The target is the glycine cleavage system H protein from Gammaproteobacteria, a lipoyl-bearing carrier that shuttles intermediates between the enzymes of glycine breakdown.

Target sequence: MSNLPPQLRYTESHSWVIFEDDVLLVGITDYAQNALGDIVFVESPEDGMHYQQGQQIGMIESVKTGSDIYAPVTGKVVDVNEALINSPELINEDPYSAWIYKILPASKVEIEQLLTAKDYLNLINKN

The starting design is a helical minibinder of 64 residues: SRYRYILRYLSPHQQRIWLEGADALERGRVDLFAEYERRMLEAGLPEKALGYFRSLYRVYRAAQ

A model of the two together, with the target as the first chain:
């Protein structure tokens, strides 16, 4: 059963988001890491680059399959998690601690439109 | 095609080493990891390619 921390916001593309220290931390959900299997590679976004909401911002590969990841909001990437270069399995071990990148949002409106844990649970249960 | 994202960071020589190492791991030859890692370091492969190869090794080793 997927764990969905209630304080996080979620996207239809299986990202989780939390606001900390004026930026958003972004990772993938427990549901997504389970579907991928053993993760072996993360292509993070480019630090310092701007992305539009919904734009492809990176990708994750497992021994089983690969999946693109998409920007949850319009903004500027201000940090990437370098630990995932040699330890991408941290996402499998604890997806909600294994943030992939930090993004400085262009506005609060897009953040407020992100899914709650309840709405995201409804989304993944339709499968 | 599965590895194409990492390969675009590599020269043709580096690609051959990396792909040979990945193929060896896929065939169960986890004993060859250290040899391919050394060749990758000597050929100057970037950290993300080494990280990917090390992660493949850990997964295939655990499957032994």
């Amino acid at each position: 059963m997927s764990n969905l921390p209630p304080q996080l916001r979620y996207t239809e593309s299986h990202s989780w988001v939390i606001f900390e220290d004026d930026v958003l931390l972004v990772g993938i959900t427990d549901y997504a890491q389970n579907a991928l299997g053993d993760i072996v590679f993360v292509e993070s976004p480019e630090d310092g680059m701007h992305y539009q909401q919904g734009q492809q911002i990176g990708m994750i590969e497992s021994v089983k399959t690969g999946s693109d990841i998409y920007a949850p909001v319009t903004g500027k990437v201000v940090d990437v998690n370098e630990a995932l270069i040699n330890s991408p399995e941290l996402i499998n071990e604890d997806p909600y601690s294994a943030w992939i990148y930090k993004i400085l949002p262009a506005s609060k409106v897009e953040i407020e439109q992100l899914l709650t844990a309840k709405d995201y649970l409804n989304l993944i249960n339709k499968n | 095609s599965r590895y194409r994202y990492i390969l675009r960071y590599l020269s043709p020589h580096q690609q051959r080493i990396w792909l040979e190492g990945a193929d060896a791991l896929e065939r169960g030859r986890v004993d060859l990891f250290a040899e391919y890692e050394r060749r990758m370091l000597e050929a100057g492969l970037p950290e993300k390619a080494l990280g990917y190869f090390r992660s493949l090794y850990r997964v295939y080793r655990a499957a032994q």

The site on the target includes the nonpolar strand residues V40, F41 and M59, the acidic D38, E43 and E61, a loop bearing V63, and a largely helical stretch from I85 to E89. The binder faces it mainly with helices 1 and 4. All structures and outcomes described here are computed predictions, and none has been measured. Each variant is made from the incumbent, the best design up to that point, and compared with it.

## Variant 1: S1Q and R2M

The paired replacements S1Q and R2M score above the starting design, and this variant becomes the incumbent. Both lie in the binder's N-terminal loop, where neither residue at position 1 holds a steady contact. M2 still rests against the target's V63 but gives up the hydrogen bonds R2 makes to the backbone of S62 and V63. A nonpolar neighbour may suit that valine, though this comparison cannot separate the two changes.

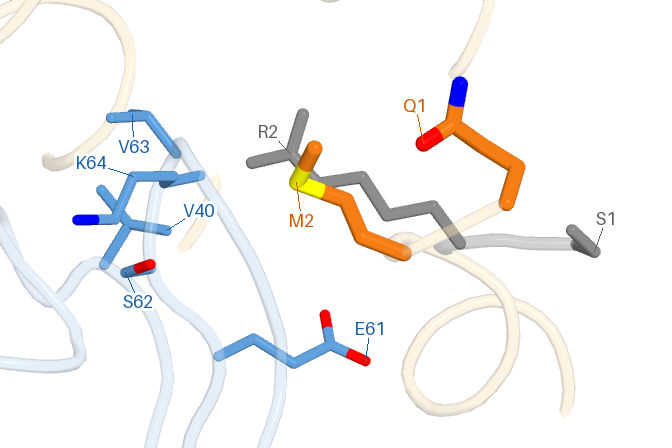
S1Q and R2M near the target's S62, V63 and K64, with old side chains gray, new ones orange and target residues blue. The close-ups each come from a single predicted structure, whose polar contacts are dashed; a bond that most other predictions lack is treated as absent in the text.

## Variant 2: S55Y and R58N

Together, S55Y and R58N in helix 4 score far below the incumbent, with no reliable placement on the target. In the incumbent, S55 fits against the target's V40 and P88, while R58 hydrogen-bonds to the N86 backbone and forms a salt bridge with E89. Tyrosine may be too bulky, and asparagine is short and uncharged; either could be responsible.

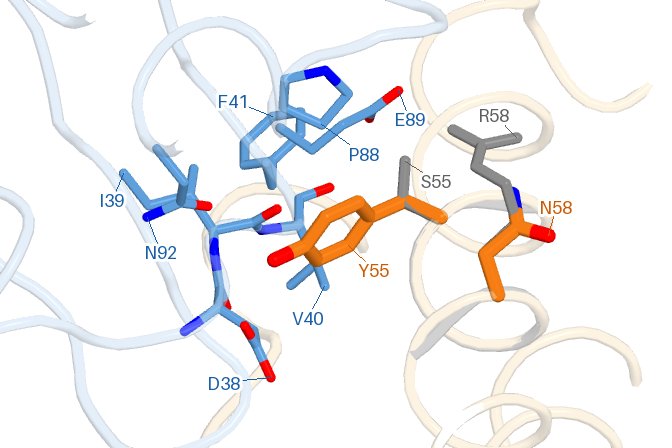
S55Y and R58N, superposed on the earlier pose, beside the target's V40, P88 and E89.

## Variant 3: R58K

R58K scores level with the incumbent, which is retained. Lysine reproduces both the hydrogen bond to the target's N86 backbone and the salt bridge with E89, suggesting that either long, positive side chain serves here.

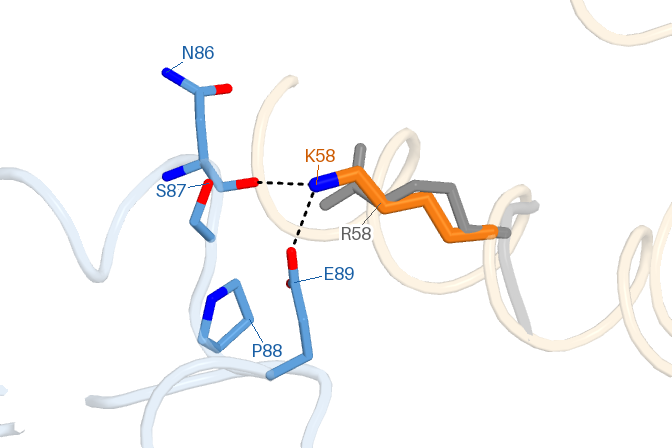
R58K beside the target's N86 and E89.

## Variant 4: V59I

With V59I in helix 4, the design scores below the incumbent. Isoleucine meets the same target residues as valine, D38 and V63, and the binder's Y5 gains contact with the target's E61. The contacts do not explain the decline, although the extra carbon may fit poorly.

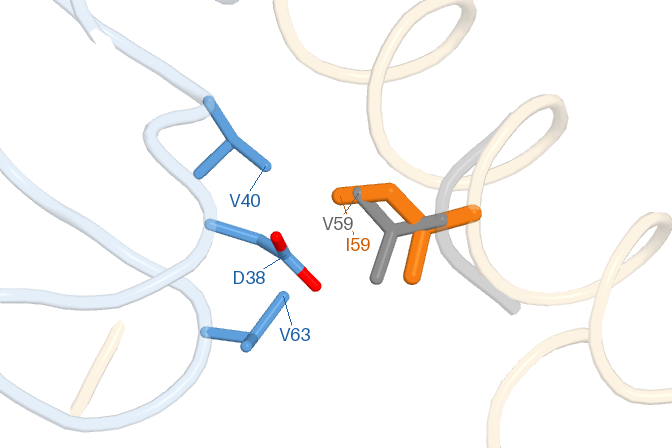
V59I with the target's D38, V40 and V63.

## Variant 5: I6L and V59F

The combination of I6L and V59F scores far below the incumbent. In helix 1, L6 lies against the target's F41 as I6 does, and F59 keeps valine's partners, D38 and V63. A second unfavourable result with a larger residue at binder position 59 hints at limited room, but I6L may contribute.

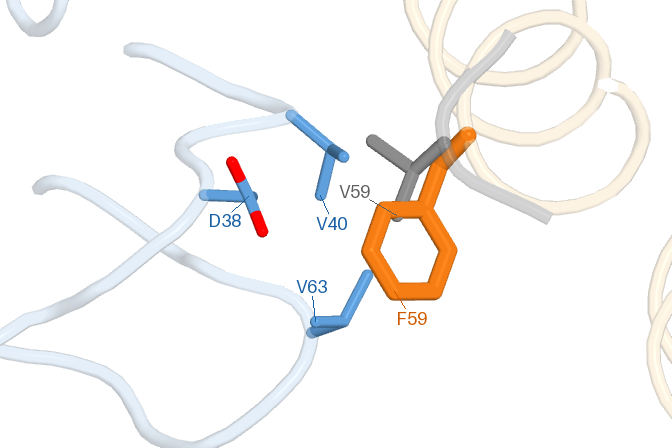
V59F with the target's D38, V40 and V63.

## Variant 6: Y60I

Y60I, also in helix 4, scores below the incumbent. Tyrosine only grazes the target's V63, and isoleucine makes no lasting contact. The target's V40 exchanges the binder's L56 for V59 as a partner, and the binder's Y5 gains a hydrogen bond to the target's Q56. Y60 may therefore matter indirectly, by positioning its neighbours.

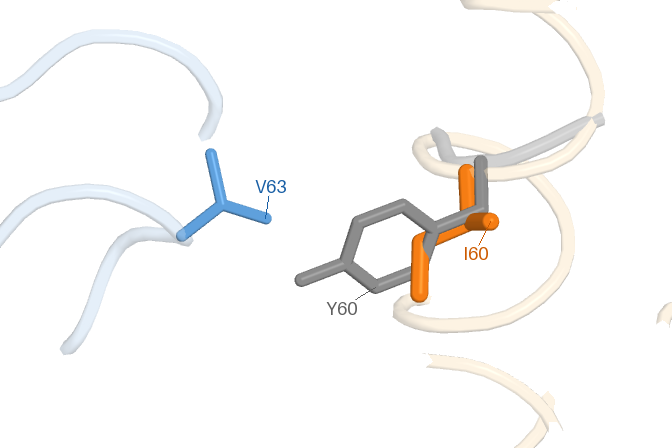
Y60I near the target's V63.

## Variant 7: Y9L and K48A

A variant carrying Y9L and K48A scores below the incumbent. Y9, in helix 1, hydrogen-bonds to the target's E43, whereas leucine has no hydroxyl and loses steady contact. At position 48 in helix 4, lysine and alanine alike only brush the target's F41 and I85. The lost bond is the more evident explanation, but neither replacement is tested alone.

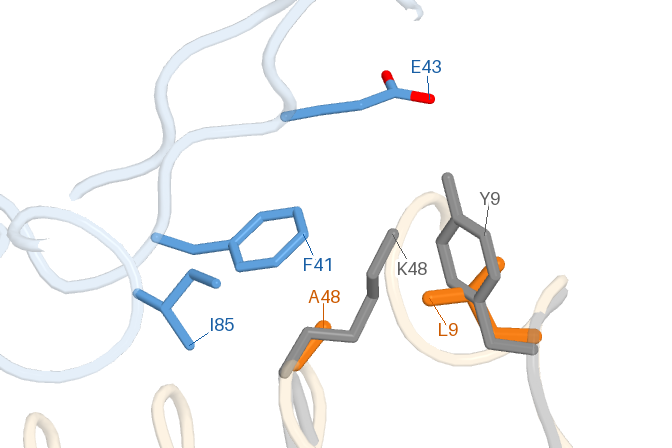
Y9L and K48A with the target's F41, E43 and I85.

## Variant 8: M2R

Restoring arginine through M2R gives a design that scores below the incumbent. R2 keeps contact with the target's V63 and recovers its hydrogen bonds to the S62 and V63 backbone. Because the binder's Q1 is unchanged, this isolates a preference for methionine. Those exposed bonds may not repay the cost of drawing a charged group out of water.

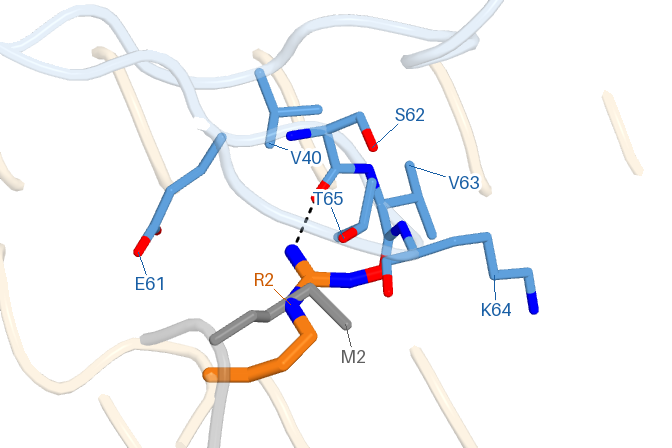
M2R beside the target's S62, V63 and K64.

## Variant 9: G51I

The helix 4 replacement G51I scores below the incumbent. Glycine scarcely reaches the target's I85 and N86, while isoleucine packs against I85. The binder's S55 gains a hydrogen bond to the target's V40 backbone, and its V59 and Y60 gain contact with V40 and V63, respectively. However, binder R54 loses its hydrogen bond to N86, and S55 leaves P88, suggesting that the added bulk shifts the helix.

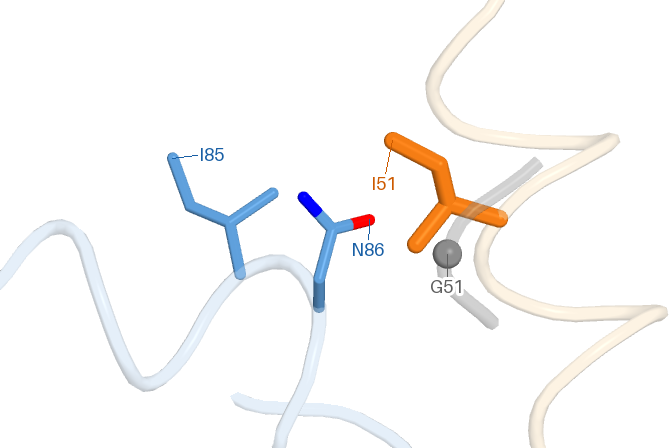
G51I facing the target's I85 and N86.

## Variant 10: R58F

R58F scores far below the incumbent, and the binder has no dependable pose. Phenylalanine can supply neither the hydrogen bond to the target's N86 backbone nor the salt bridge with E89. Since lysine preserves both and is tolerated, these polar interactions probably help anchor helix 4.

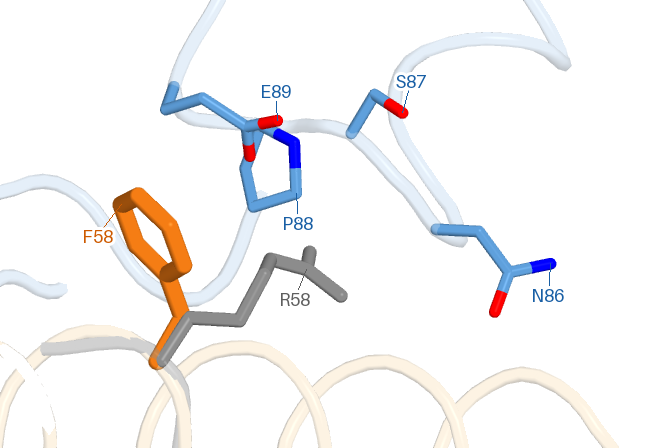
R58F, superposed on the earlier pose, beside the target's N86 and E89.

## Variant 11: L56V

Shortening a helix 4 side chain with L56V leaves the design scoring below the incumbent. Both residues touch the target's V40, so the pattern of contacts offers no explanation. Valine may cover V40 less fully, and it is generally less favourable in a helix.

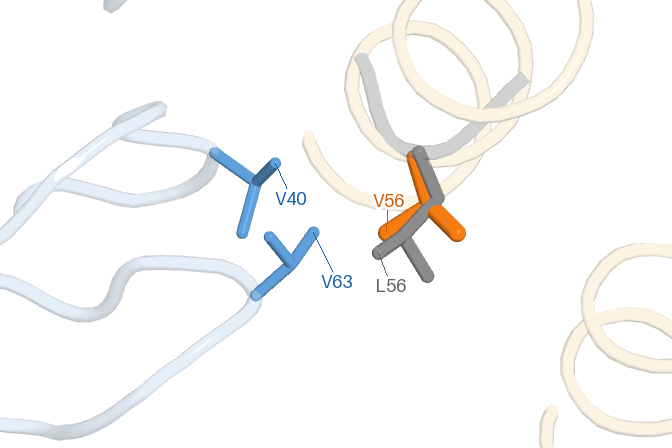
L56V near the target's V40 and V63.

## Variant 12: E47Y

The E47Y variant scores far below the incumbent and cannot be placed with confidence. In the incumbent, this helix 4 glutamate lies against the target's I85 and hydrogen-bonds to N86. A rigid aromatic ring may be unable to match the fit of the flexible carboxylate side chain.

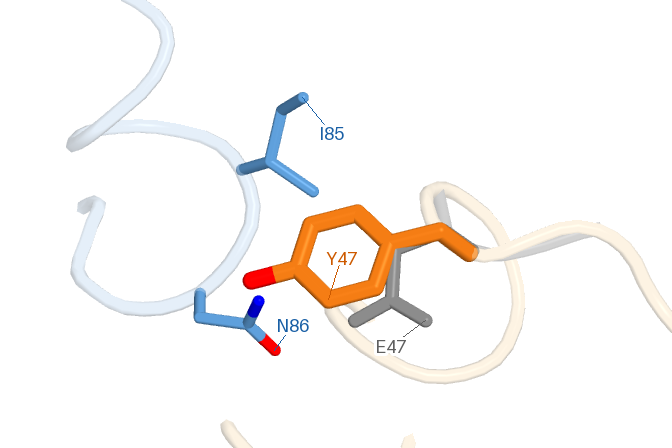
E47Y, superposed on the earlier pose, near the target's I85 and N86.

## Variant 13: G51L

G51L scores below the incumbent. Like glycine, leucine makes only marginal contact with the target's I85 and N86. Binder Y5 gains a backbone hydrogen bond with the target's E61, and binder S55 one with V40. Yet R54 again loses the target's N86 and S55 loses P88, just as with isoleucine, supporting the inference that glycine lets helix 4 sit close.

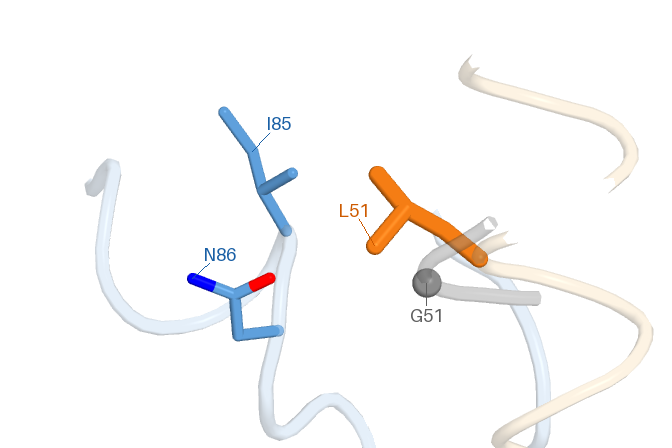
G51L facing the target's I85 and N86.

## Variant 14: Y5K

In helix 1, Y5K scores about even with the incumbent and is not carried forward. Tyrosine rests on the target's F41 and M59; lysine keeps M59 and trades F41 for E61, without forming a salt bridge. The aromatic ring thus appears dispensable, while positive charge alone brings no evident benefit.

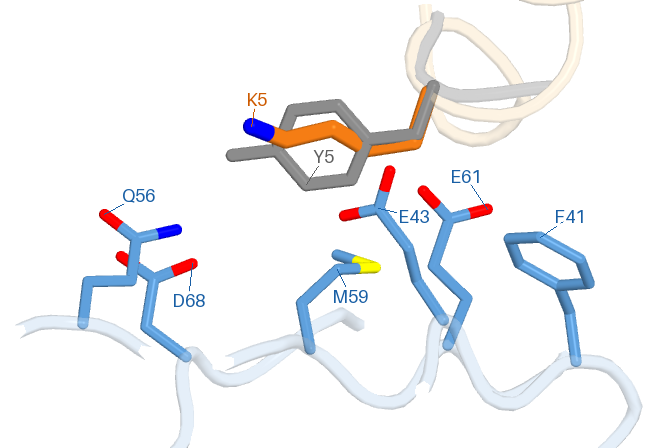
Y5K among the target's F41, E43, M59 and E61.

## Variant 15: E47P and L56Q

With E47P and L56Q, the design scores far below the incumbent and lacks a credible pose. Proline removes the carboxylate that bonds to the target's N86 and may distort helix 4. Glutamine puts a polar amide where leucine meets the target's nonpolar V40. Their separate effects cannot be resolved.

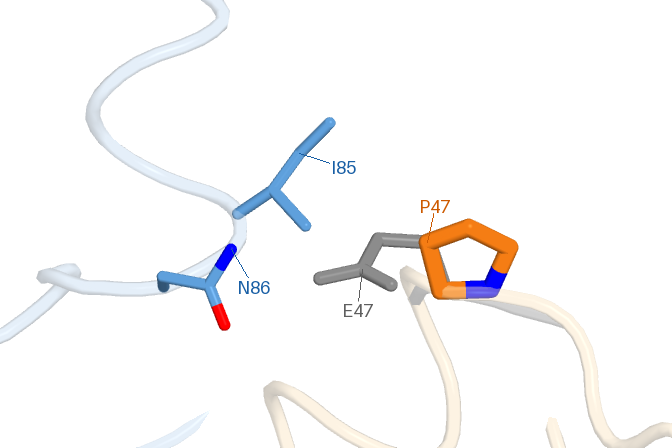
E47P, superposed on the earlier pose, near the target's I85 and N86.

## Variant 16: Y5R

Y5R scores far above the incumbent and takes its place. Arginine preserves tyrosine's packing against the target's F41 and M59 and adds both packing and a salt bridge with E43. Its length and flat guanidinium group plausibly let it cover the nonpolar surface while pairing with the acid, a combination that neither tyrosine nor lysine achieves.

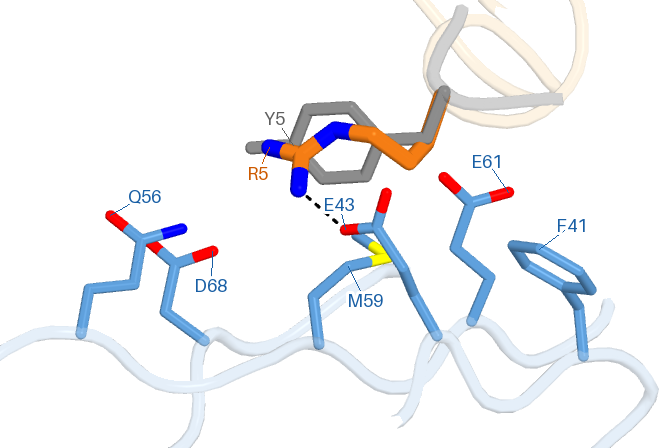
Y5R among the target's F41, E43, M59 and E61.

## Variant 17: Y52E

Y52E scores far below the new incumbent, with no well-defined pose. Y52, in helix 4, packs against the target's V40, F41 and E61 and hydrogen-bonds to E61. Glutamate removes the ring and would bring a negative charge near that acid, so lost packing and repulsion probably both contribute.

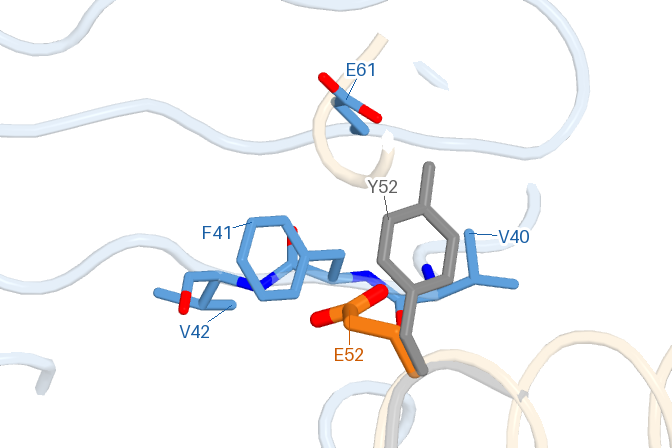
Y52E, superposed on the earlier pose, beside the target's V40, F41 and E61.

## The final design and the preferences of the site

The best design overall is variant 16, which carries S1Q, R2M and Y5R. It scores far above the starting design, and its interface is predicted with confidence.

Final sequence: QMYRRILRYLSPHQQRIWLEGADALERGRVDLFAEYERRMLEAGLPEKALGYFRSLYRVYRAAQ

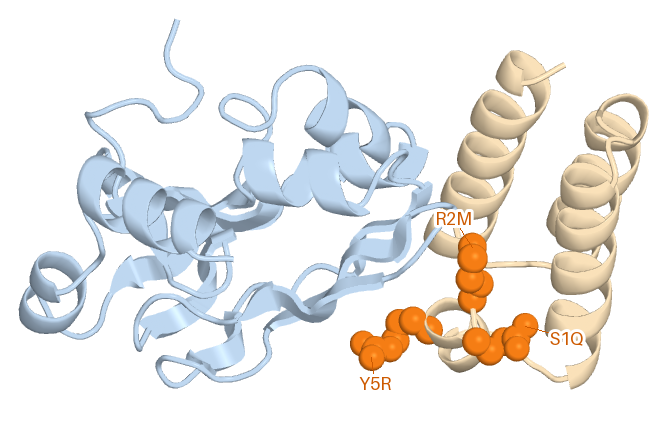
The final complex, with the target pale blue, the binder pale orange and side chains that differ from the start shown as orange spheres.

The predictions favour nonpolar coverage of the target's V40 and F41, bordered by polar anchors. In helix 1 of the binder, R5 spans the target's F41, M59 and E43, I6 lies against F41, and Y9 offers E43 a hydrogen bond. In helix 4, the preferred residues are tyrosine at 52, covering V40 and F41 while bonding to E61, leucine at 56, and arginine or lysine at 58 for N86 and E89. Binder R54 adds a hydrogen bond to N86, and the small S55 fits against V40 and P88, although neither is tested alone.

The predictions also favour keeping the binder's G51 and V59 compact. They prefer methionine to arginine at position 2 and support retaining E47 and Y60, even though these three are not among the main contacts of the final model. The changes to avoid are added bulk at 51 or 59, a shorter side chain at 56, an aromatic ring at 47 or 58, and an acid at 52.